Biochemist: Our target is the ATP-binding component of a gammaproteobacterial ABC cobalamin/Fe3+-siderophore transporter: MKNGELRVQQLLYGHDSPLFEAMDFHCQRGEIWAVLGRNGLGKSTLLDTLTGFLKPLGGSIEQQGGVGIVAQHSHLPFPYLVSDVVLMGRAQHVRLFSQPGRKDKQAVIDALEQLNIAHLAACTFSSLSGGQQQLVMIARALVTACQTLLLDEPCAALDLANQQVVLQLISDLAHRQQCGIIFTTHDPVHALQVATHTLLLLPEGKWLAGATDSIVTEENMQQAYGLALRKFRVENYATPFIAPLFMINQVPKSQR

The starting binder is a 124-residue nanobody: EVQLVESGGGVVQPGRSLRLSCAASGFTFSNYLMHWVRQAPGKGLEWIGNINYDGITDYNPSLKSLVTISRDDSTNTLYLQMNSLRAEDTAIYYCARLYGSGPFALFGGGGSSWGKGTLVTVSS

Computed backbone of the complex, before any changes:
């Protein structure tokens, strides 16, 4: 096992009993794994277990190097400024020399600018919207320079423009910085756009793992979501899309 | 609901030792990574260390020689032993259940829970 890798072998996870059959996957450096499935199937519980927050019920998790996490909901007990929240992501870089000033402050500025929230730096974190808080927590993860990054629903509560920023960032971290990334989402389009691999959570404790194009299929999505989806390509666009075929029944006009 | 209650704080003389306790309830204590954190007057939070569900500890390097974290899963209690106390160790000491390990965990996600803290004053 090398730095920046996370390997899961025969993992059983859950609070009281296993949520899924024994699970195997291996996130390597530069890979982006989407954990895909309906809300409530245990995507967040998986991340809690992978971070060491929650004890696994069985199996093993192997990882070396730093593991950062961006949780879906953040609560800070104190009225910190946004810039201070982001700056605390630099805490691991202070052990060699206490130079938390210039370099660390510049890293905070750069991360906030990259996410288009530099104007929030002097605001109190608790005063922000949930979407703004999410972007701040992503900025904090950027400044940690961790080798493995776990993101819990990083695009939830974000408008489309901010989703674009976050998805681009995930891609850049993996490809340019060789970070291993695992993120949860209920939206298969997010997986198709940025994920190299997908772990698909299915009903009744079943799961599939593999290359995203092999996992995100019409058949598998119907099994996961219980409705038909259509996978297609848009002219002049490199990646495939997938969309639900919603059944919207109309009241018959001949109704007596 | 999750509750963490620290005790054992008070006034102590420099050079003495003090043991803090944290009584945990509302969750299966033995399954979780637990942390100690402190805040000196007028300063930010300082991570002291953590102990995982297998009893493996990790400490702030600047405090490592002065502190020991332990847990008793049969009584749902987290402990912080502090030795050779100095005036600079005066702080509110918090028991916390935080995401992740190390100082990064201070600013973790929505599963985080904090106690109210116990004041330790080191004064001659």
């Amino acid at each position: 096992m090398k730095n920046g890798e996370l390997r899961v072998q025969q993992l059983l996870y859950g609070h009281d009993s296993p949520l899924f059959e024994a699970m195997d996957f291996h996130c390597q450096r530069g890979e982006i794994w989407a954990v895909l499935g309906r809300n409530g199937l245990g995507k967040s519980t998986l991340l809690d277990t992978l971070t060491g927050f929650l004890k696994p019920l069985g199996g093993s998790i192997e990882q070396q190097g730093g593991v950062g996490i961006v949780a879906q909901h953040s609560h800070l007990p104190f009225p910190y400024l946004v810039s201070d929240v982001v700056l605390m992501g630099r805490a691991q870089h202070v052990r060699l020399f206490s130079q938390p000033g210039r370099k660390d402050k510049q890293a905070v500025i750069d991360a906030l600018e990259q996410l288009n929230i530099a104007h929030l730096a002097a605001c109190t974190f608790s005063s922000l919207s949930g979407g703004q808080q999410q972007l701040v927590m992503i900025a904090r993860a950027l400044v940690t320079a961790c080798q493995t990054l776990l993101l819990d629903e990083p695009c939830a509560a974000l408008d489309l423009a901010n989703q674009q920023v976050v998805l681009q960032l995930i891609s850049d971290l993996a490809h340019r910085q060789q970070c291993g990334i695992i993120f949860t989402t209920h939206d298969p389009v997010h997986a198709l756009q940025v994920a190299t691999h997908t772990l698909l959570l299915l009903p009744e404790g079943k799961w599939l793992a593999g290359a995203t194009d092999s996992i995100v299929t019409e058949e598998n999505m119907q099994q996961a979501y219980g409705l038909a989806l259509r996978k297609f390509r848009v002219e002049n666009y490199a990646t495939p899309f997938i969309a639900p075929l919603f059944m919207i029944n109309q009241v018959p006009k001949s109704q007596r | 609901e999750v509750q963490l209650v620290e005790s054992g704080g008070g006034v102590v003389q420099p050079g003495r030792s003090l043991r803090l306790s944290c009584a945990a309830s509302g969750f299966t204590f033995s399954n979780y990574l637990m942390h100690w954190v402190r805040q000196a007057p007028g300063k930010g939070l300082e991570w002291i260390g953590n102990i995982n569900y297998d009893g493996i500890t990790d400490y702030n390097p600047s405090l490592k020689s002065l502190v020991t974290i332990s847990r008793d899963d049969s009584t749902n209690t987290l402990y912080l032993q502090m030795n050779s106390l100095r005036a600079e160790d005066t702080a509110i000491y918090y028991c916390a259940r935080l995401y992740g390990s190390g100082p990064f965990a201070l600013f973790g996600g929505g599963g985080s829970s904090w106690g109210k803290g116990t004041l330790v004053t080191v004064s001659s």

How does it sit?

Structural biologist: Every structure here is modeled, and every binding outcome is computed rather than measured. Numbering is sequential along each chain, not an antibody scheme.

In CDR1, binder Asn31 and Leu33 form backbone hydrogen bonds with target Lys55 and Phe53. CDR2's Tyr53 lies against target Leu54, Lys55 and Pro56. In CDR3, Tyr99 hydrogen-bonds to target Asp48, while Phe107 nestles among target Leu76, Tyr80, Met88 and Arg140. The framework meets target Pro77, Phe78 and Tyr80.

Biochemist: In the first trial, is binding tighter or looser after F104I?

Structural biologist: Neither, really, by prediction. Phe104 in CDR3 rests against target Thr144, whereas isoleucine only grazes Thr144 and Arg140. The ring seems dispensable here, but replacing it gains nothing, so Phe104 stays.

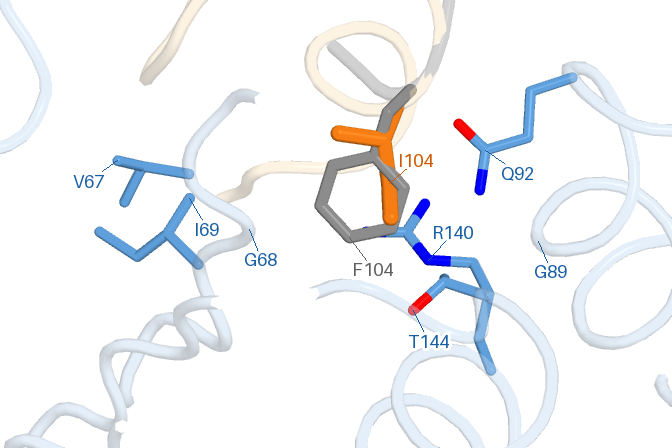
F104I near target Gln92, Arg140 and Thr144, with the old side chain gray, the new one orange and target residues blue. Only one of the repeated predictions is pictured each time, with dashes for its possible hydrogen bonds; the description keeps to bonds found in a majority of the models.

Biochemist: Would L98F/F107A count as affinity maturation?

Structural biologist: Yes, predicted affinity improves, making this the best design so far. Binder residue 98 only brushes target Phe53, before and after. Ala107 gives up the ring's packing but keeps its backbone hydrogen bond to target Arg140. The contacts don't explain the gain, and neither CDR3 mutation can take sole credit.

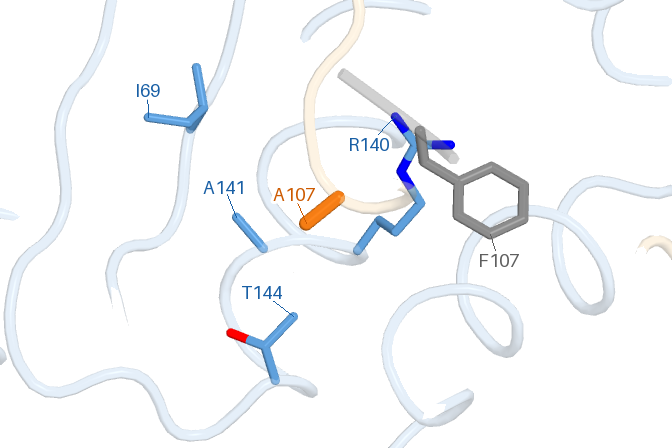
F107A near target Ile69, Arg140 and Thr144, with the old binder laid onto the new pose.

Biochemist: True or false: adding P103Q boosts affinity.

Structural biologist: False; modeled affinity stays level. Pro103 in CDR3 sits against target Gln92, which the more flexible glutamine hardly reaches. That contact may contribute little, and proline stays.

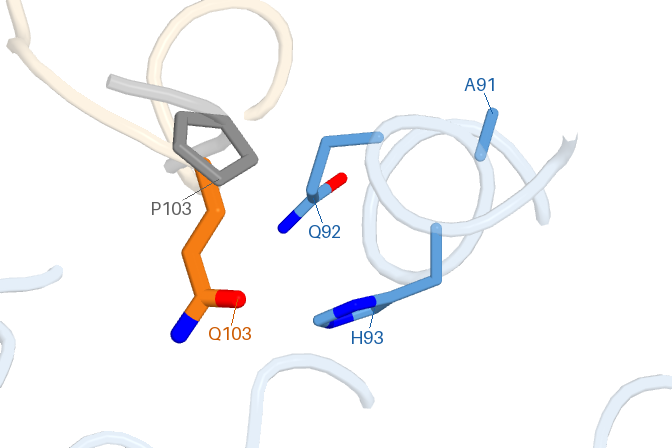
P103Q beside target Ala91, Gln92 and His93.

Biochemist: Does F98Y/Y99F give the target a stronger partner?

Structural biologist: No, a far weaker one is predicted, so both mutations are dropped. Binder Tyr98 now packs against target Phe53, but Phe99 lacks the hydroxyl that bonded to target Asp48 and moves to target Met88. The pose shifts, and binder Arg97 and Ala107 lose their contacts with target Phe53 and Arg140. The missing hydroxyl is a plausible cause, though this trial doesn't isolate it.

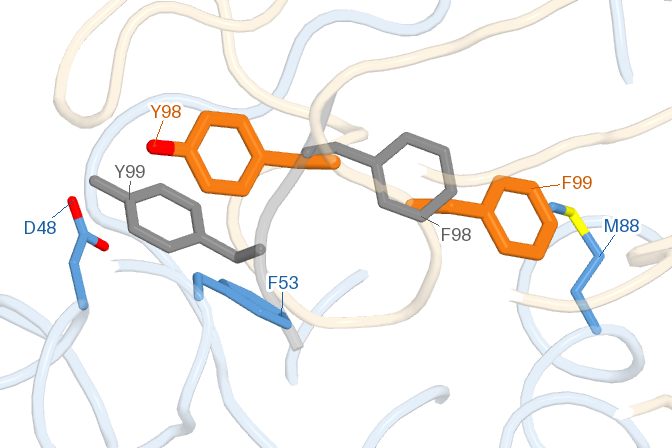
F98Y/Y99F with target Asp48, Phe53 and Met88, the old binder laid onto the new pose.

Biochemist: Tighter or looser after G110L?

Structural biologist: About the same in the model. Gly110 in CDR3 makes a backbone hydrogen bond with target His73; leucine instead packs against target Leu76, Met88 and Arg140. The gain and loss may cancel, and glycine stays.

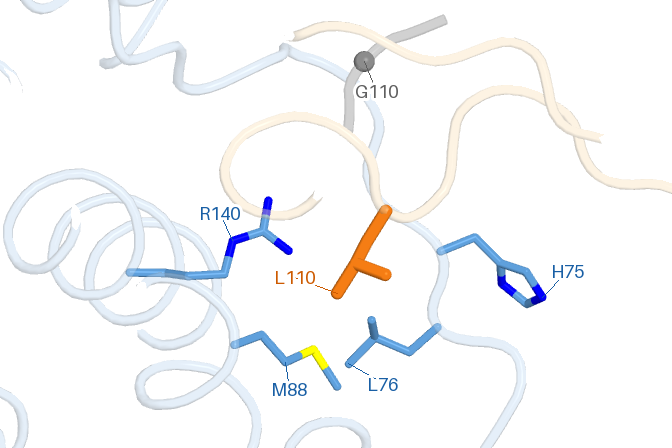
G110L near target Leu76, Met88 and Arg140, with the old binder laid onto the new pose.

Biochemist: Would Y53S/G108Y mature affinity?

Structural biologist: No, predicted affinity erodes sharply, and the pair is discarded. Serine removes the CDR2 ring that covered target Leu54, Lys55 and Pro56, while tyrosine adds bulk where CDR3's Gly108 skimmed target Arg140. No reliable pose emerges, and either mutation could be responsible.

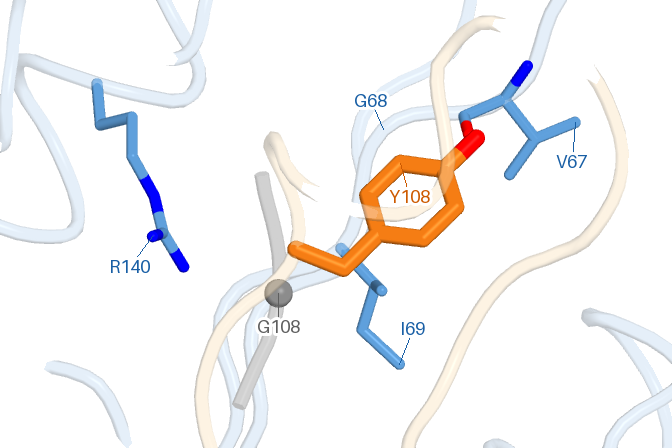
G108Y near target Val67, Gly68, Ile69 and Arg140.

Biochemist: True or false: Y53L alone raises affinity.

Structural biologist: False; computed affinity falls steeply, so binder Tyr53 stays. The variant cannot be placed with confidence. Leucine is hydrophobic too, which suggests that the target's Leu54 to Pro56 stretch needs something more, perhaps tyrosine's broad, flat ring.

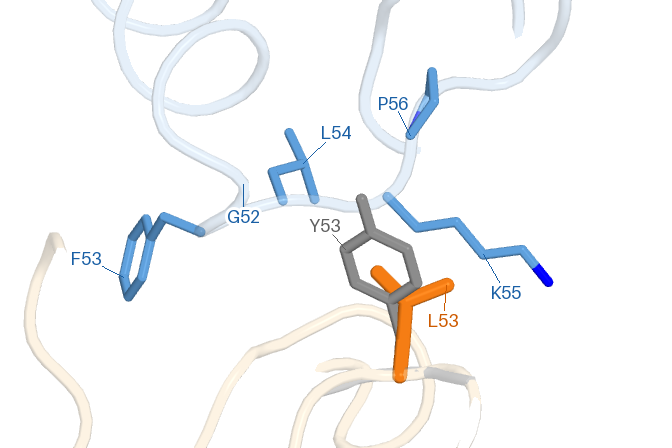
Y53L laid onto the earlier design's pose, beside target Leu54, Lys55 and Pro56.

Biochemist: Does L33N make a stronger partner than the best design so far?

Structural biologist: No, a much weaker one by prediction, and leucine is retained. Leu33 in CDR1 both touches target Phe53 and bonds to its backbone. Asparagine could in principle keep that bond, so its polar amide may simply suit the aromatic neighbor poorly. Without a trustworthy pose, that remains an inference.

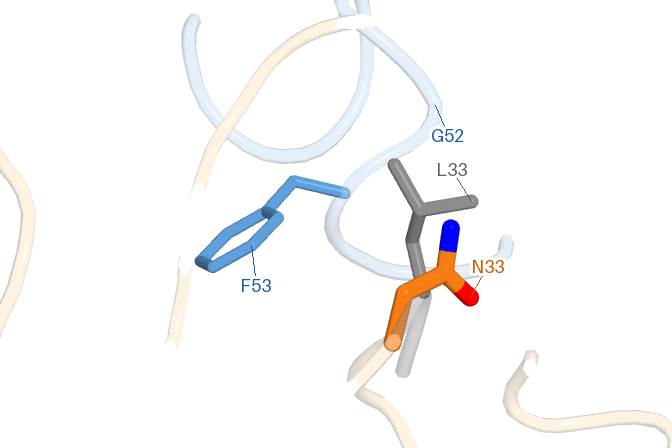
L33N beside target Gly52 and Phe53.

Biochemist: Tighter or looser after Y99R?

Structural biologist: Tighter, the model predicts, and this becomes the best design so far. Binder Tyr99 hydrogen-bonded to target Asp48; arginine forms salt bridges with both Asp48 and Asp152 while still lying against target Phe53. A long, positive side chain probably suits this acidic pair. Elsewhere, binder Leu33 gains contact with target Gly52 and binder Gly109 bonds to target His73, while the framework lets go of target Phe78.

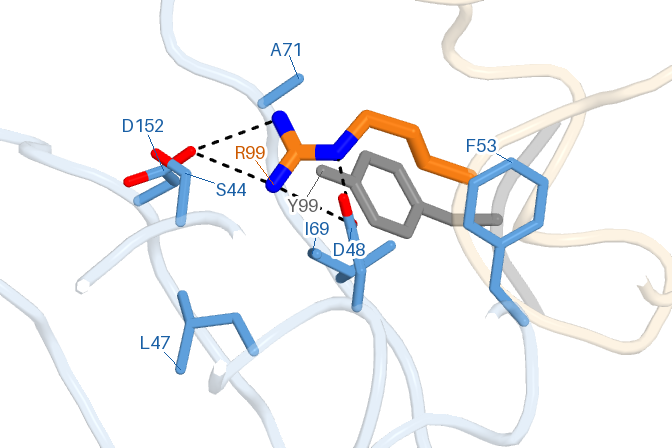
Y99R among target Asp48, Phe53 and Asp152.

Biochemist: Is N31I an affinity-maturing mutation?

Structural biologist: No, expected affinity stays flat, so Asn31 remains. Isoleucine keeps CDR1's backbone bond to target Lys55 and adds packing against Leu54 and Lys55. However, binder Gly109 and Trp114 lose target His73 and Pro77, possibly offsetting that.

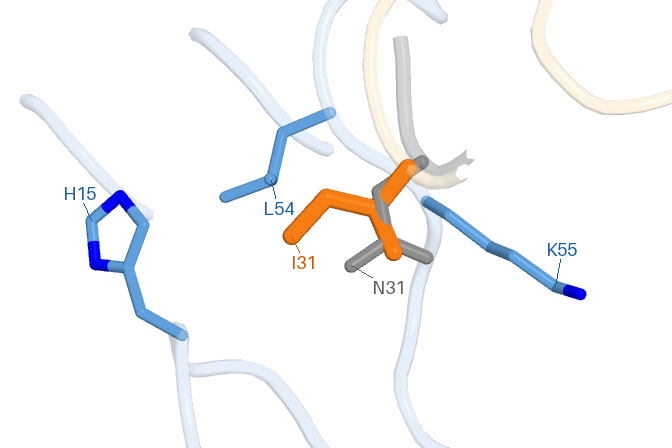
N31I near target His15, Leu54 and Lys55.

Biochemist: True or false: F104H boosts affinity.

Structural biologist: False; predicted affinity holds level, and binder Phe104 stays. Histidine keeps target Thr144 and trades Gln92 for Gly66 and Cys146. Elsewhere the framework regains target Phe78 but loses Leu96, and hydrogen bonds to target His15 and His73 disappear. Together with F104I, this suggests a tolerant position.

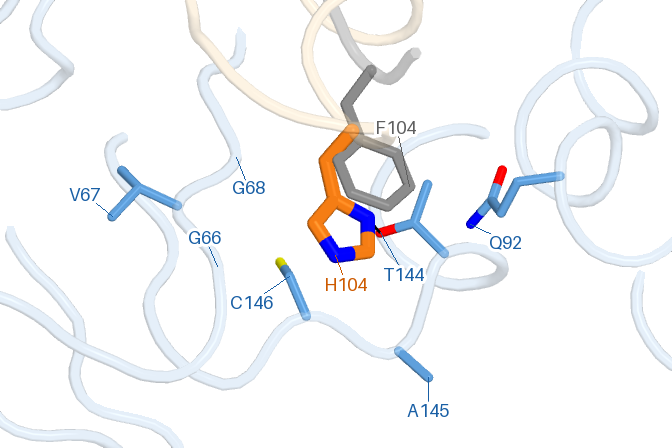
F104H near target Gly66, Gln92, Thr144 and Cys146.

Biochemist: Does G100V give the target a stronger partner?

Structural biologist: No, a far weaker one in the model, so it is dropped. Gly100 in CDR3 lightly touches target Thr51, Phe53 and Ile69. Valine packs against Ile69, and the framework regains target Phe78, but contacts with target Gly52, His73 and Leu96 are lost. The loop may need glycine's small size or backbone freedom beside binder Arg99.

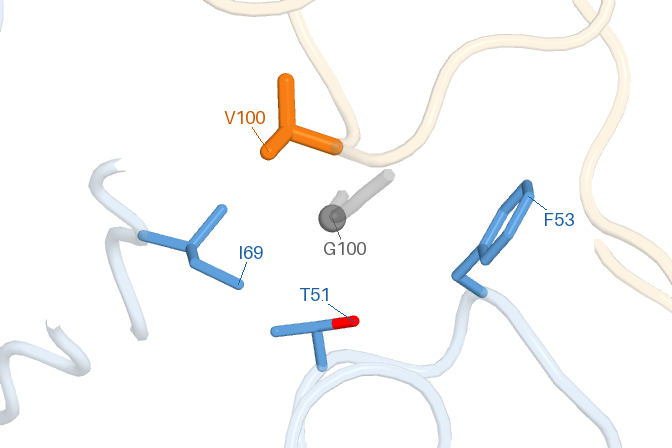
G100V beside target Thr51, Phe53 and Ile69.

Biochemist: Tighter or looser after R99F?

Structural biologist: Much looser, as computed, so binder Arg99 stays. Phenylalanine lies against target Phe53, Ile69 and Ala71 but forfeits both salt bridges, and contacts with target Gly52 and His73 also go. Hydrophobic packing apparently cannot replace a polar partner for the aspartates, which fits the F98Y/Y99F result too.

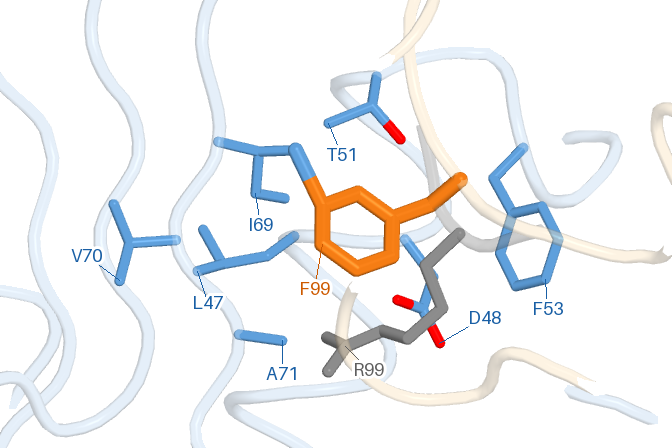
R99F among target Asp48, Phe53, Ile69 and Ala71.

Biochemist: Would G109L mature affinity?

Structural biologist: Yes, predicted affinity rises, and this is now the best design so far. Binder Gly109 bonded to target His73; leucine instead packs against target Leu76 and Met88, with a backbone bond to Arg140. The pose shifts: binder Gly110 also releases His73, while binder Phe104 and Leu106 gain target Gly66 and Ala91. G110L reached the same patch without benefit, so the extra bond and resettled loop may matter alongside the packing.

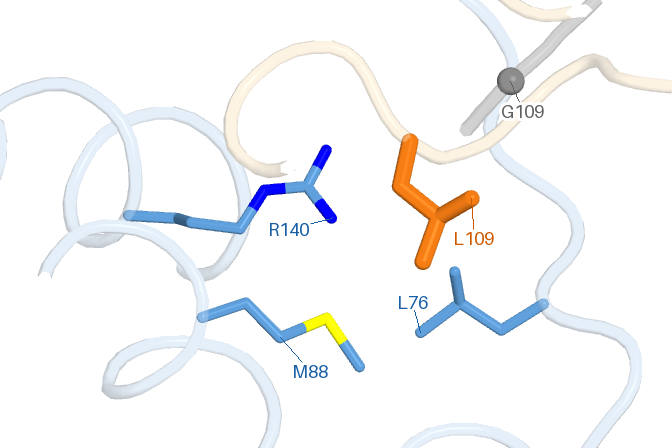
G109L near target Leu76, Met88 and Arg140, with the old binder laid onto the new pose.

Biochemist: True or false: P103Y increases affinity.

Structural biologist: False; modeled affinity goes down, and proline stays. Tyrosine still meets target Gln92, but binder Leu106 loses target Met88 and Ala91, and binder Leu109 also loses Met88. Since glutamine was tolerated in an earlier design, the bulky ring may be disturbing this arrangement of CDR3.

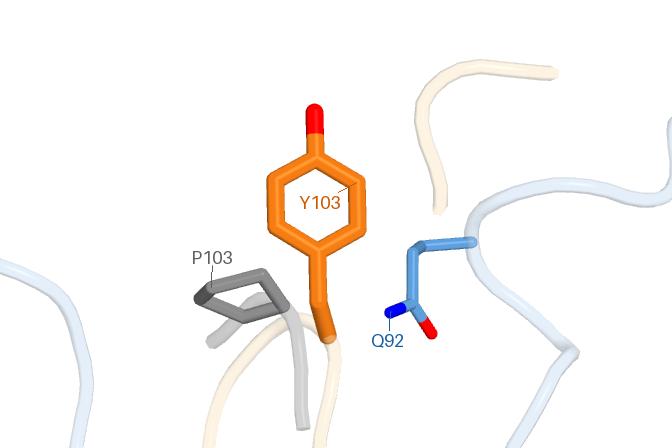
P103Y beside target Gln92.

Biochemist: Which design is best overall?

Structural biologist: The one carrying L98F/Y99R/F107A/G109L. It has a confidently modeled interface and is predicted to bind far better than the start. Its sequence is: EVQLVESGGGVVQPGRSLRLSCAASGFTFSNYLMHWVRQAPGKGLEWIGNINYDGITDYNPSLKSLVTISRDDSTNTLYLQMNSLRAEDTAIYYCARFRGSGPFALAGLGGSSWGKGTLVTVSS

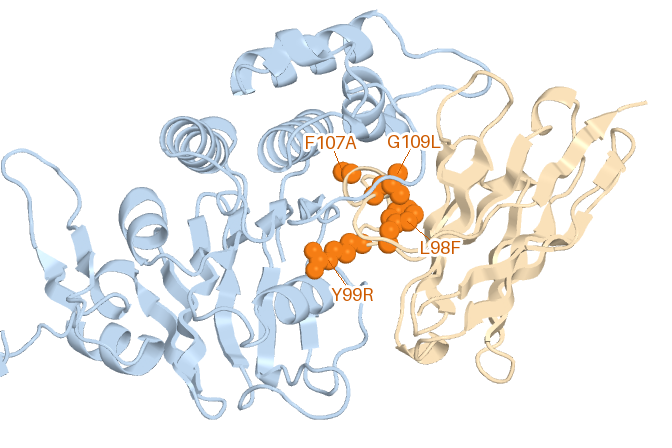
The whole final complex, with the target pale blue, the binder pale orange and side chains that differ from the start as orange spheres.

Biochemist: What does this target want from a binder?

Structural biologist: The predictions favor arginine at binder position 99, facing target Asp48 and Asp152, with glycine beside it at 100. They favor hydrophobic Leu33 and aromatic Tyr53 on the binder, against the target loop from Gly52 to Pro56. Further along CDR3, they favor leucine at 109 against target Leu76 and Met88, with the backbones of binder residues 106, 107 and 109 bonding to target Arg140. Binder Phe98 and Ala107 are supported only as a pair.

Binder positions 31, 104 and 110 tolerate the mutations tried, without predicted gain. The models argue against phenylalanine at 99, valine at 100, asparagine at 33, leucine at 53 and tyrosine at 103. New packing seems to help only when the polar contacts and loop fit it displaces are worth less than it adds.